# Swapping side chains on a minibinder for a Vibrio HPT domain

The target is an HPT domain containing protein from Vibrio.

Target sequence: MIDVDKLSETFDGDDEVVTMILSLYLDENSDIGDKLVGLHQQSNLGELYSLAHTLSGTLSNLCEEETSSLLKTVELDANSGKQSDKAIIDEINVNLSKIEEQITLYLS

Starting binder: SLADARRAKELVLAAKAVEDESERLEIIKRLMLVNYTEEIKAIVRKAILIARKVKDKAERRREVMETLDELLELVEEDEAREEEEYRRRHQ

Here is the predicted structure of the unmutated complex.
């Protein structure tokens, strides 16, 4: 889950900035969980690496560390030529759905 | 990574090229979605805060552009380092 209080604090309490950034995240990443699952199913480790690397950084920038850390594991597995366990992919996908719900409620 | 550094550079250059302040801020916000170092993250946040908080238009523009120049310098250093490391690994 995004630590919205921490994110707001990094912008000196400017919650309009937080709103704009979270809206931008949804615009760019709303189908990302399905993409992650698909790349894992295909064993497309190159693209899986790229997605996990980018998304872990994006979530960390938004003060989300749990899912970011799981994505870092997937990134490191893919970089070493190892297919991550499906269980970790499924956990990430569940978490991404919860993050999307969190942002949607925040923006409502 | 080299892709992150290049994406960050592309965004910084685009933000510097735009004359409209609202359009520039939209580009700067996209930097929040790039995977980069904590040093670069802090400067990106600084640019956003200046654009939002500094009231004098001339001062706001000047400070944002100075912050973008600082960002560009760091991103170019990161890109150069990533390119050198890539070449060493593939020789």
């Amino acid at each position: 889950m995004i630590d919205v209080d921490k994110l707001s604090e990094t912008f000196d309490g400017d919650d309009e900035v937080v709103t704009m950034i979270l809206s931008l995240y949804l615009d760019e990443n709303s189908d990302i969980g399905d993409k992650l699952v698909g790349l894992h199913q295909q064993s497309n480790l190159g693209e899986l690496y790229s997605l996990a690397h980018t998304l872990s950084g994006t979530l960390s920038n938004l003060c989300e560390e749990e899912t970011s850390s799981l994505l870092k594991t997937v990134e490191l597995d893919a970089n070493s030529g190892k297919q991550s366990d499906k269980a970790i992919i499924d956990e990430i996908n569940v978490n991404l759905s919860k993050i999307e719900e969190q942002i949607t409620l925040y923006l409502s | 990574s080299l892709a992150d550094a290049r994406r960050a550079k592309e965004l910084v250059l685009a933000a510097k090229a735009v004359e409209d302040e609202s359009e520039r801020l939209e580009i700067i916000k996209r930097l929040m979605l790039v995977n980069y170092t904590e040093e670069i993250k802090a400067i990106v946040r600084k640019a956003i805060l200046i654009a939002r908080k500094v009231k004098d238009k001339a001062e706001r523009r000047r400070e944002v552009m100075e912050t973008l120049d600082e960002l560009l310098e760091l991103v170019e250093e990161d890109e150069a380092r990533e390119e050198e490391e890539y070449r060493r690994r593939h020789q």

All structures and outcomes here are computed predictions, untested by experiment.

## Helices 2 and 3 around target F11

Round 1 makes two swaps in the starting binder, L49→K and K53→R, and their predicted effect on binding is strongly negative. On binder helix 3, L49 rests against target F11 and D12. K49 still touches F11, and both new side chains form salt bridges to D12 and hydrogen bonds to the target backbone. These polar gains may not repay the loss of leucine beside an aromatic ring, though neither swap is tested alone. The start remains the parent, the best design so far and the base for the next swap.

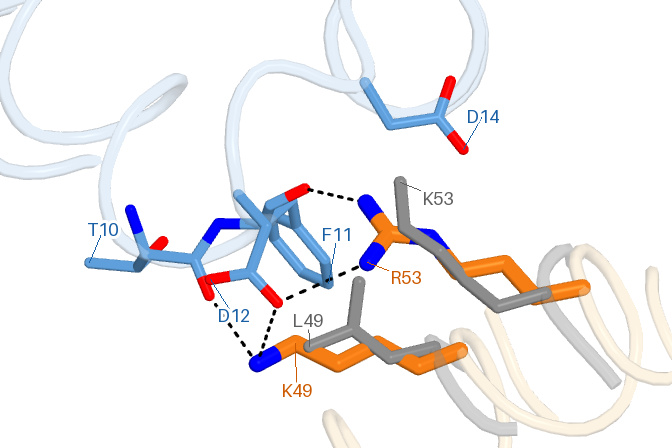
L49→K and K53→R near target T10, F11, D12 and D14, with old side chains gray, new ones orange and target residues blue. Here and below, any dashes link polar atoms that lie close in one sampled model; the text counts only contacts that most of the models share.

In round 2, modelling M32→L with L33→H suggests much poorer binding. In the parent's helix 2, M32 lies against target F11, I21 and N61, and L33 against target L24, E28 and T58. The variant has no reliable placement on the target. A branched residue at 32 and a polar ring at 33 could each disturb this largely hydrophobic fit, and both are dropped.

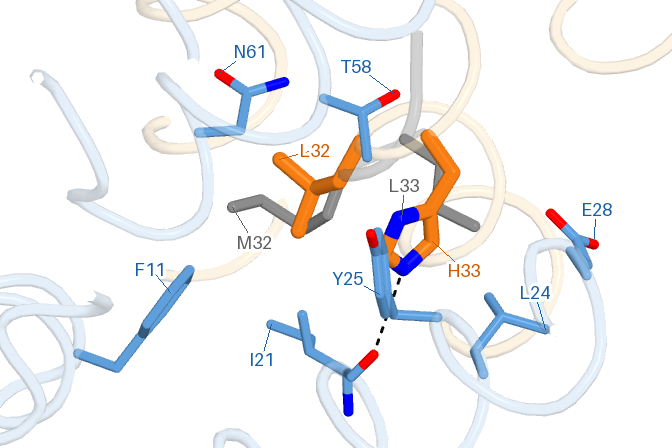
M32→L and L33→H with target F11, I21, L24, Y25, E28, T58 and N61.

Round 3 is R45→I: a better predicted binder. Either side chain at this helix 3 position contacts target T10 and F11, but isoleucine presumably suits them better because it covers nonpolar surface without bringing a charge. Although binder K41 loses its hydrogen bond to target N61, the I45 variant becomes the parent.

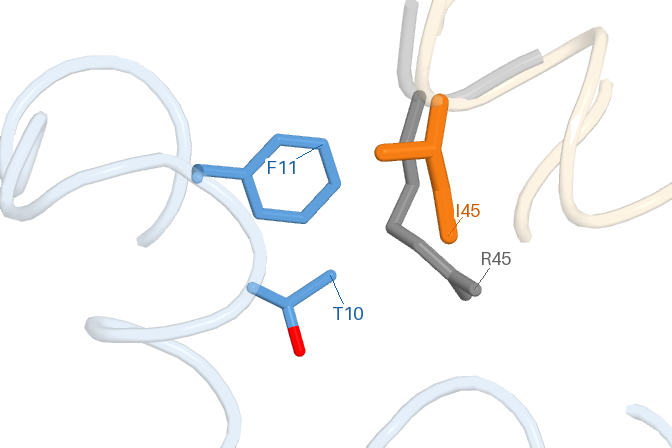
R45→I beside target T10 and F11.

## Helix 4 and the middle of helix 3

Round 4 swaps in R62→E, which is expected to leave binding about as strong. Neither residue makes lasting contact with the target from this spot on helix 4, which probably explains why reversing the charge matters so little. The parent keeps R62.

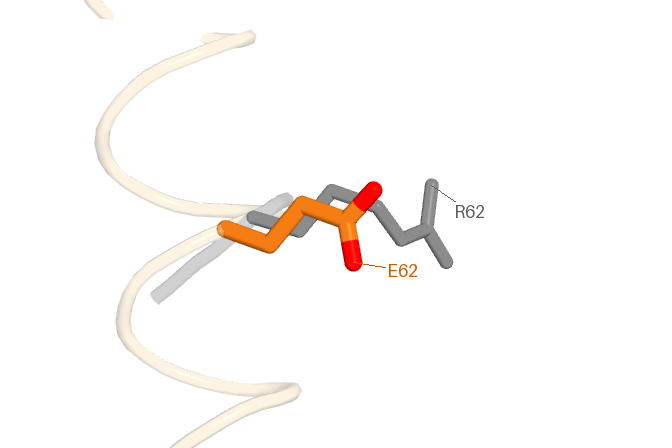
R62→E, with no target residue close enough to draw.

In round 5, I48→R with L49→V is predicted to be highly detrimental relative to the parent. Binder I48 normally touches target F11 and V17, while L49 touches F11 and D12. No dependable complex emerges for the variant, so it is discarded. Burying arginine against hydrophobic residues is a plausible cause, but the shorter valine may contribute.

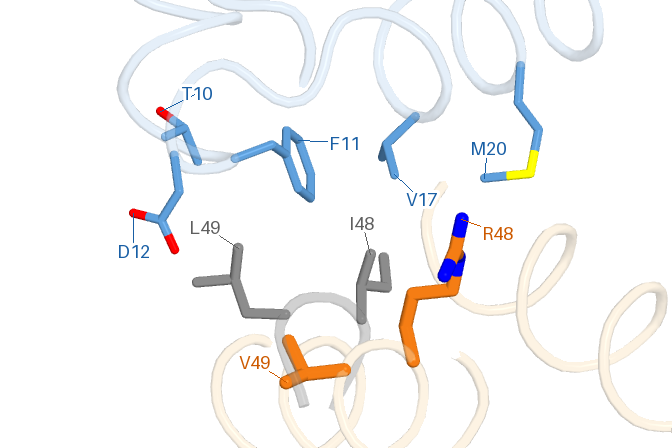
I48→R and L49→V with target T10, F11, D12, V17 and M20.

## Along the target helix from E16 to E28

For round 6, consider L33→A with Y36→F, which worsens computed binding. A33 retains the backbone hydrogen bond to target T58 but gives up leucine's packing against L24, Y25, E28 and T58. Binder M32 also loses touch with target I21. In the binder loop, Y36 only grazes target N61, and F36 has no persistent partner. The missing leucine therefore looks like the main cost, and neither swap is kept.

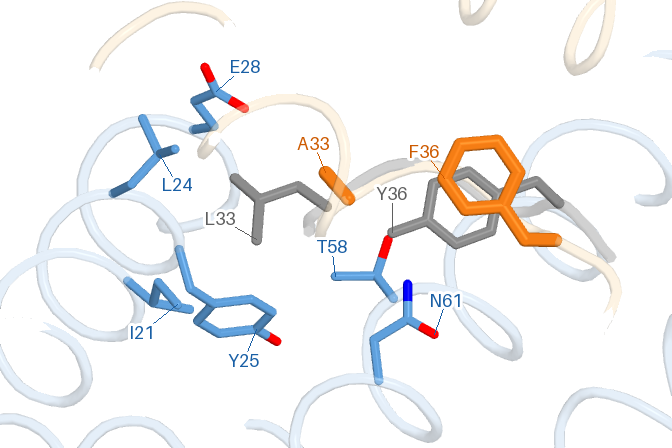
L33→A and Y36→F with target I21, L24, Y25, E28, T58 and N61.

The modelled effect of round 7, I48→V with R52→Y, is strongly negative. V48 reaches target F11 but no longer V17. Y52 lies against target V17 and M20, but cannot replace arginine's salt bridges to D14 and E16. Binder M32, L33 and L49 also shed contacts. Looser packing and lost charge pairing may both matter, and the parent stands.

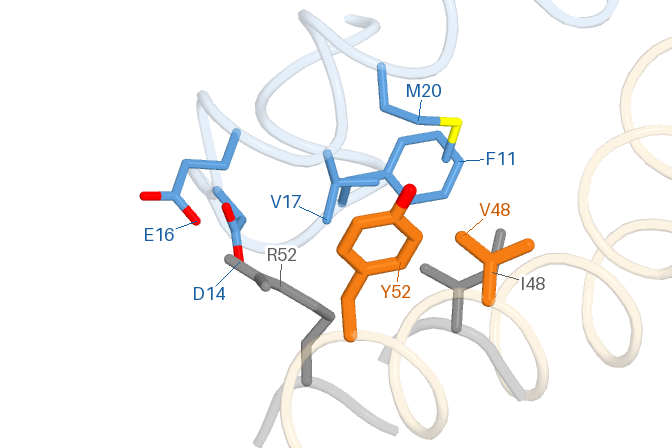
I48→V and R52→Y with target F11, D14, E16, V17 and M20.

## The patches at target H53 and V17

In round 8, evaluating S1→T with N35→Y suggests poorer predicted binding. T1 preserves the backbone hydrogen bond to target H53 and adds contact with target Y49. In the binder loop, Y35 still sits against target H53 and G57, but lacks asparagine's hydrogen bonds to the H53 backbone and side chain. Binder D4 loses its bond to H53 too. Extra bulk seems a poor trade for that polar network, so the pair is dropped.

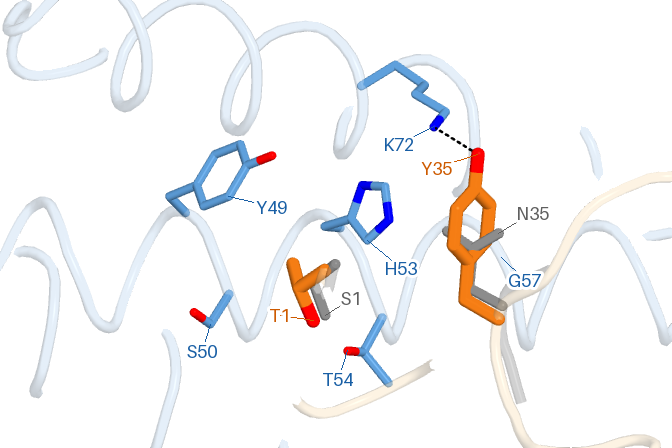
S1→T and N35→Y with target Y49, S50, H53, T54, G57 and K72.

Round 9 is I48→L: a worse predicted binder. Like valine, leucine holds on to target F11 and loses V17. Since leucine and isoleucine are the same size, the position of the branch probably decides whether the side chain spans both. I48 stays.

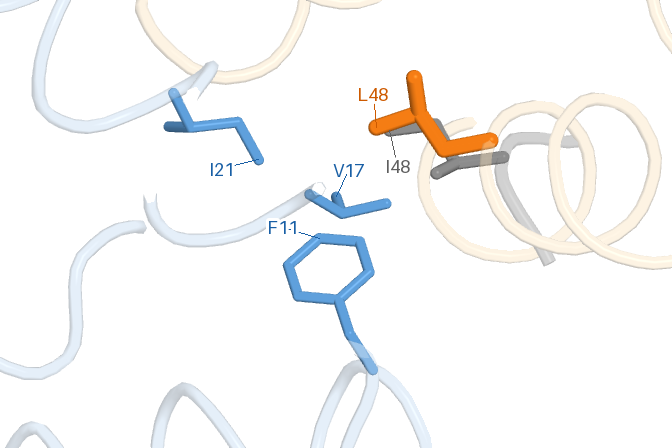
I48→L beside target F11, V17 and I21.

## The binder's ends and the loop by target N61

Swapping in R89→F for round 10 should leave computed binding about the same. Near the end of helix 4, R89 only brushes target N79, and phenylalanine finds no regular contact. A hydrophobic ring presumably offers little without a surface to cover, and the parent is unchanged.

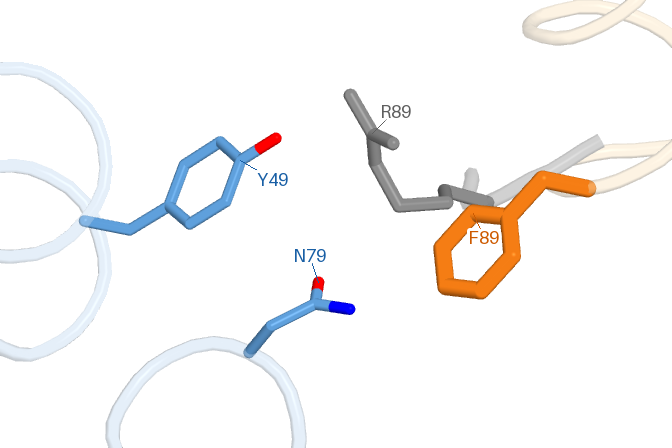
R89→F with target Y49 and N79.

In round 11, Y36→R is predicted to be roughly neutral relative to the parent. Tyrosine's faint contact with target N61 disappears, and arginine settles on nothing. Elsewhere, binder L33 trades target E28 for L62, while binder D4 loses its hydrogen bond to target H53 and N35 its packing there. These shifts have little apparent net effect, and Y36 stays.

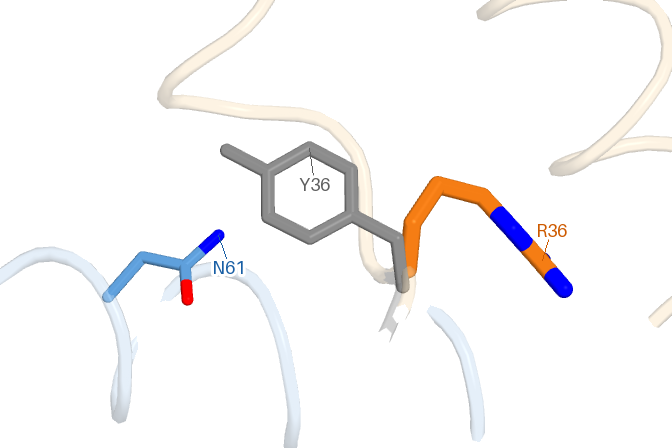
Y36→R near target N61.

For round 12, consider D4→N, which improves modelled binding. On helix 1, D4 hydrogen bonds to target H53 and T54, whereas N4 keeps the T54 bond and rests against H53. New hydrogen bonds link binder S1 to target H53 and binder Y36 to target N61. The neutral amide may let nearby polar groups arrange themselves better in this design. N4 joins I45 in the parent.

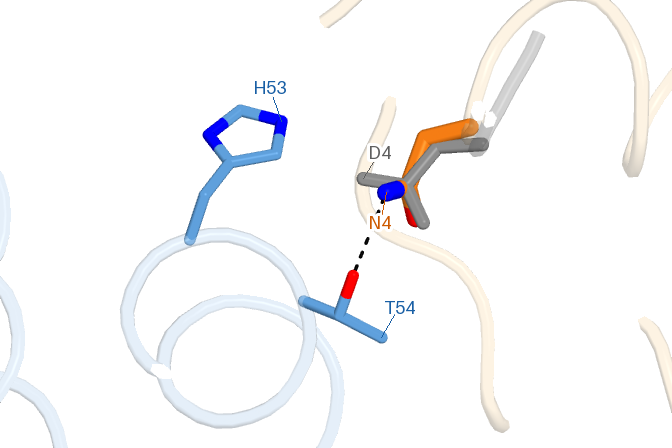
D4→N beside target H53 and T54.

## The hydrophobic face of helices 2 and 3

Round 13 takes L33→A alone, and its predicted effect is strongly negative. Without the leucine that spans target L24, Y25, E28 and T58, the binder cannot be placed with confidence. This supports L33 as an anchor, and it stays. The penalty exceeds that of round 6, but the two variants differ at positions 4 and 36, and the contacts do not explain the gap.

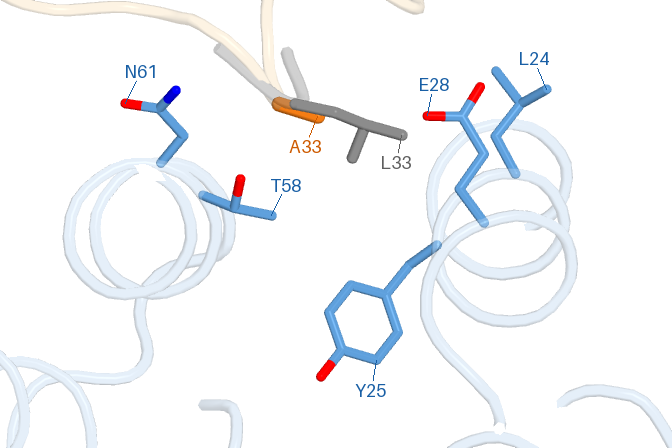
L33→A laid onto the earlier design's pose, with target L24, Y25, E28, T58 and N61.

In round 14, modelling L49→F suggests poorer binding. Leucine touches target F11 and D12, but phenylalanine touches only D12, and binder K53 loses its salt bridge to that aspartate. The larger, rigid ring apparently cannot fit against F11 as leucine does, so L49 is retained.

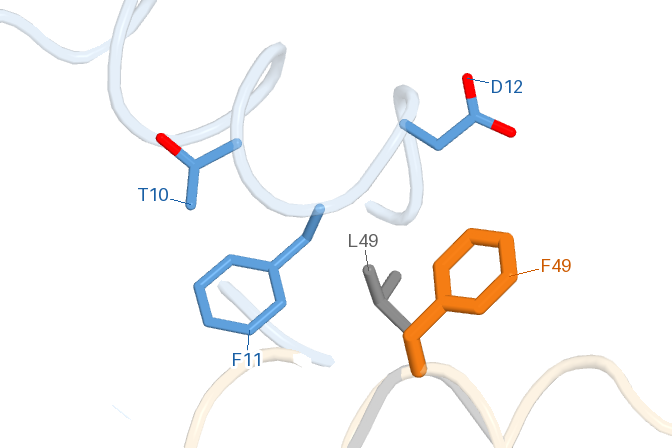
L49→F with target T10, F11 and D12.

## Near target M20, N61 and T54

Round 15 pairs K29→A with Y36→I: a better predicted binder. On helix 2, K29 contacts target M20 and I21. A29 touches only M20, which binder L25 now reaches as well. I36 gives up tyrosine's hydrogen bond to target N61 and scarcely meets that residue. Removing a long, charged side chain may let the helix settle against M20, but the gain cannot be assigned to either swap alone. Both enter the parent.

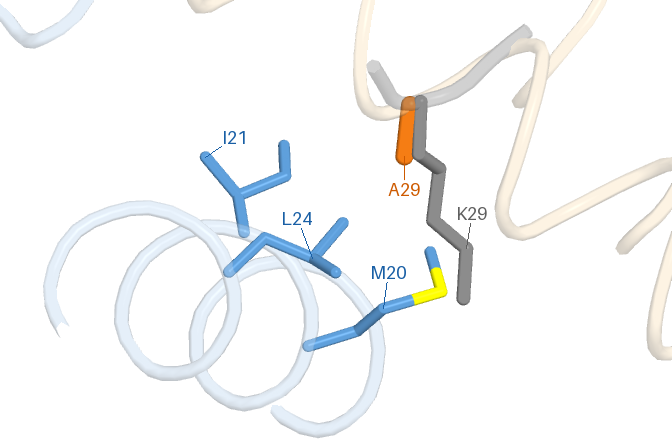
K29→A with target M20, I21 and L24.

Round 16 swaps in N4→D, which is expected to leave an about equally good binder. Position 4 exchanges its hydrogen bond to target T54 for one to H53. Binder S1 loses a bond to H53, while binder N35 and K41 gain bonds to target H53 and N61, respectively. The advantage of asparagine in round 12 thus seems to depend on the surrounding sequence. The parent keeps N4.

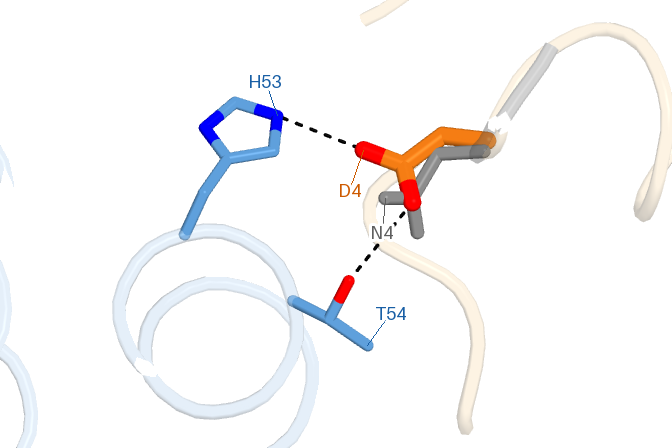
N4→D beside target H53 and T54.

## The whole interface

The best design overall comes from round 15. It carries D4→N, K29→A, Y36→I and R45→I, has a confidently modelled interface, and is predicted to bind far better than the start.

Final binder: SLANARRAKELVLAAKAVEDESERLEIIARLMLVNITEEIKAIVIKAILIARKVKDKAERRREVMETLDELLELVEEDEAREEEEYRRRHQ

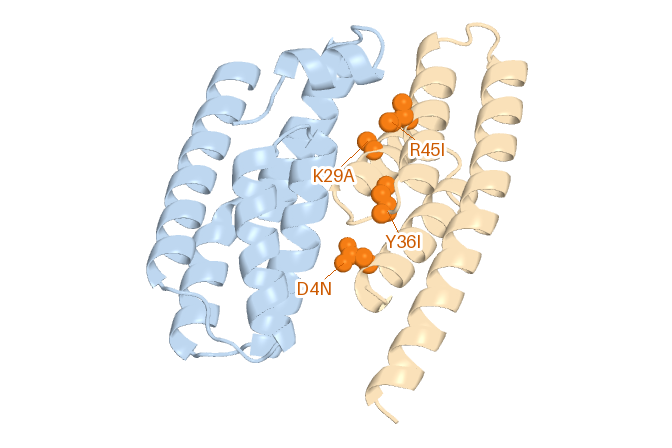
The final complex, with the target pale blue, the binder pale orange and side chains that differ from the start as orange spheres.

The predictions favor closely fitted, nonaromatic hydrophobic side chains over target F11, V17, I21 and L24. Binder helix 2 supplies M32 and L33, and helix 3 supplies I45, I48 and L49. Single swaps support leucine at 33 and 49 and isoleucine at 45 and 48. A small residue at 29 appears to suit target M20, though it is tested only alongside I36.

Around that core, the favored designs keep binder R52 and K53 opposite the acidic target residues D12, D14 and E16. They also keep small hydrogen bonding residues at 1, 4 and 35 near target H53 and T54, with either asparagine or aspartate serving at 4 in the final sequence. Binder positions 36, 62 and 89 appear more forgiving.

The models argue against putting charge into the core, trimming L33, or trading the polar partners at 35 and 52 for tyrosine, although the evidence on added charge and tyrosine comes from paired swaps. Beside target F11, even one hydrophobic residue replacing another can weaken predicted binding, so shape needs as much care as hydrophobicity.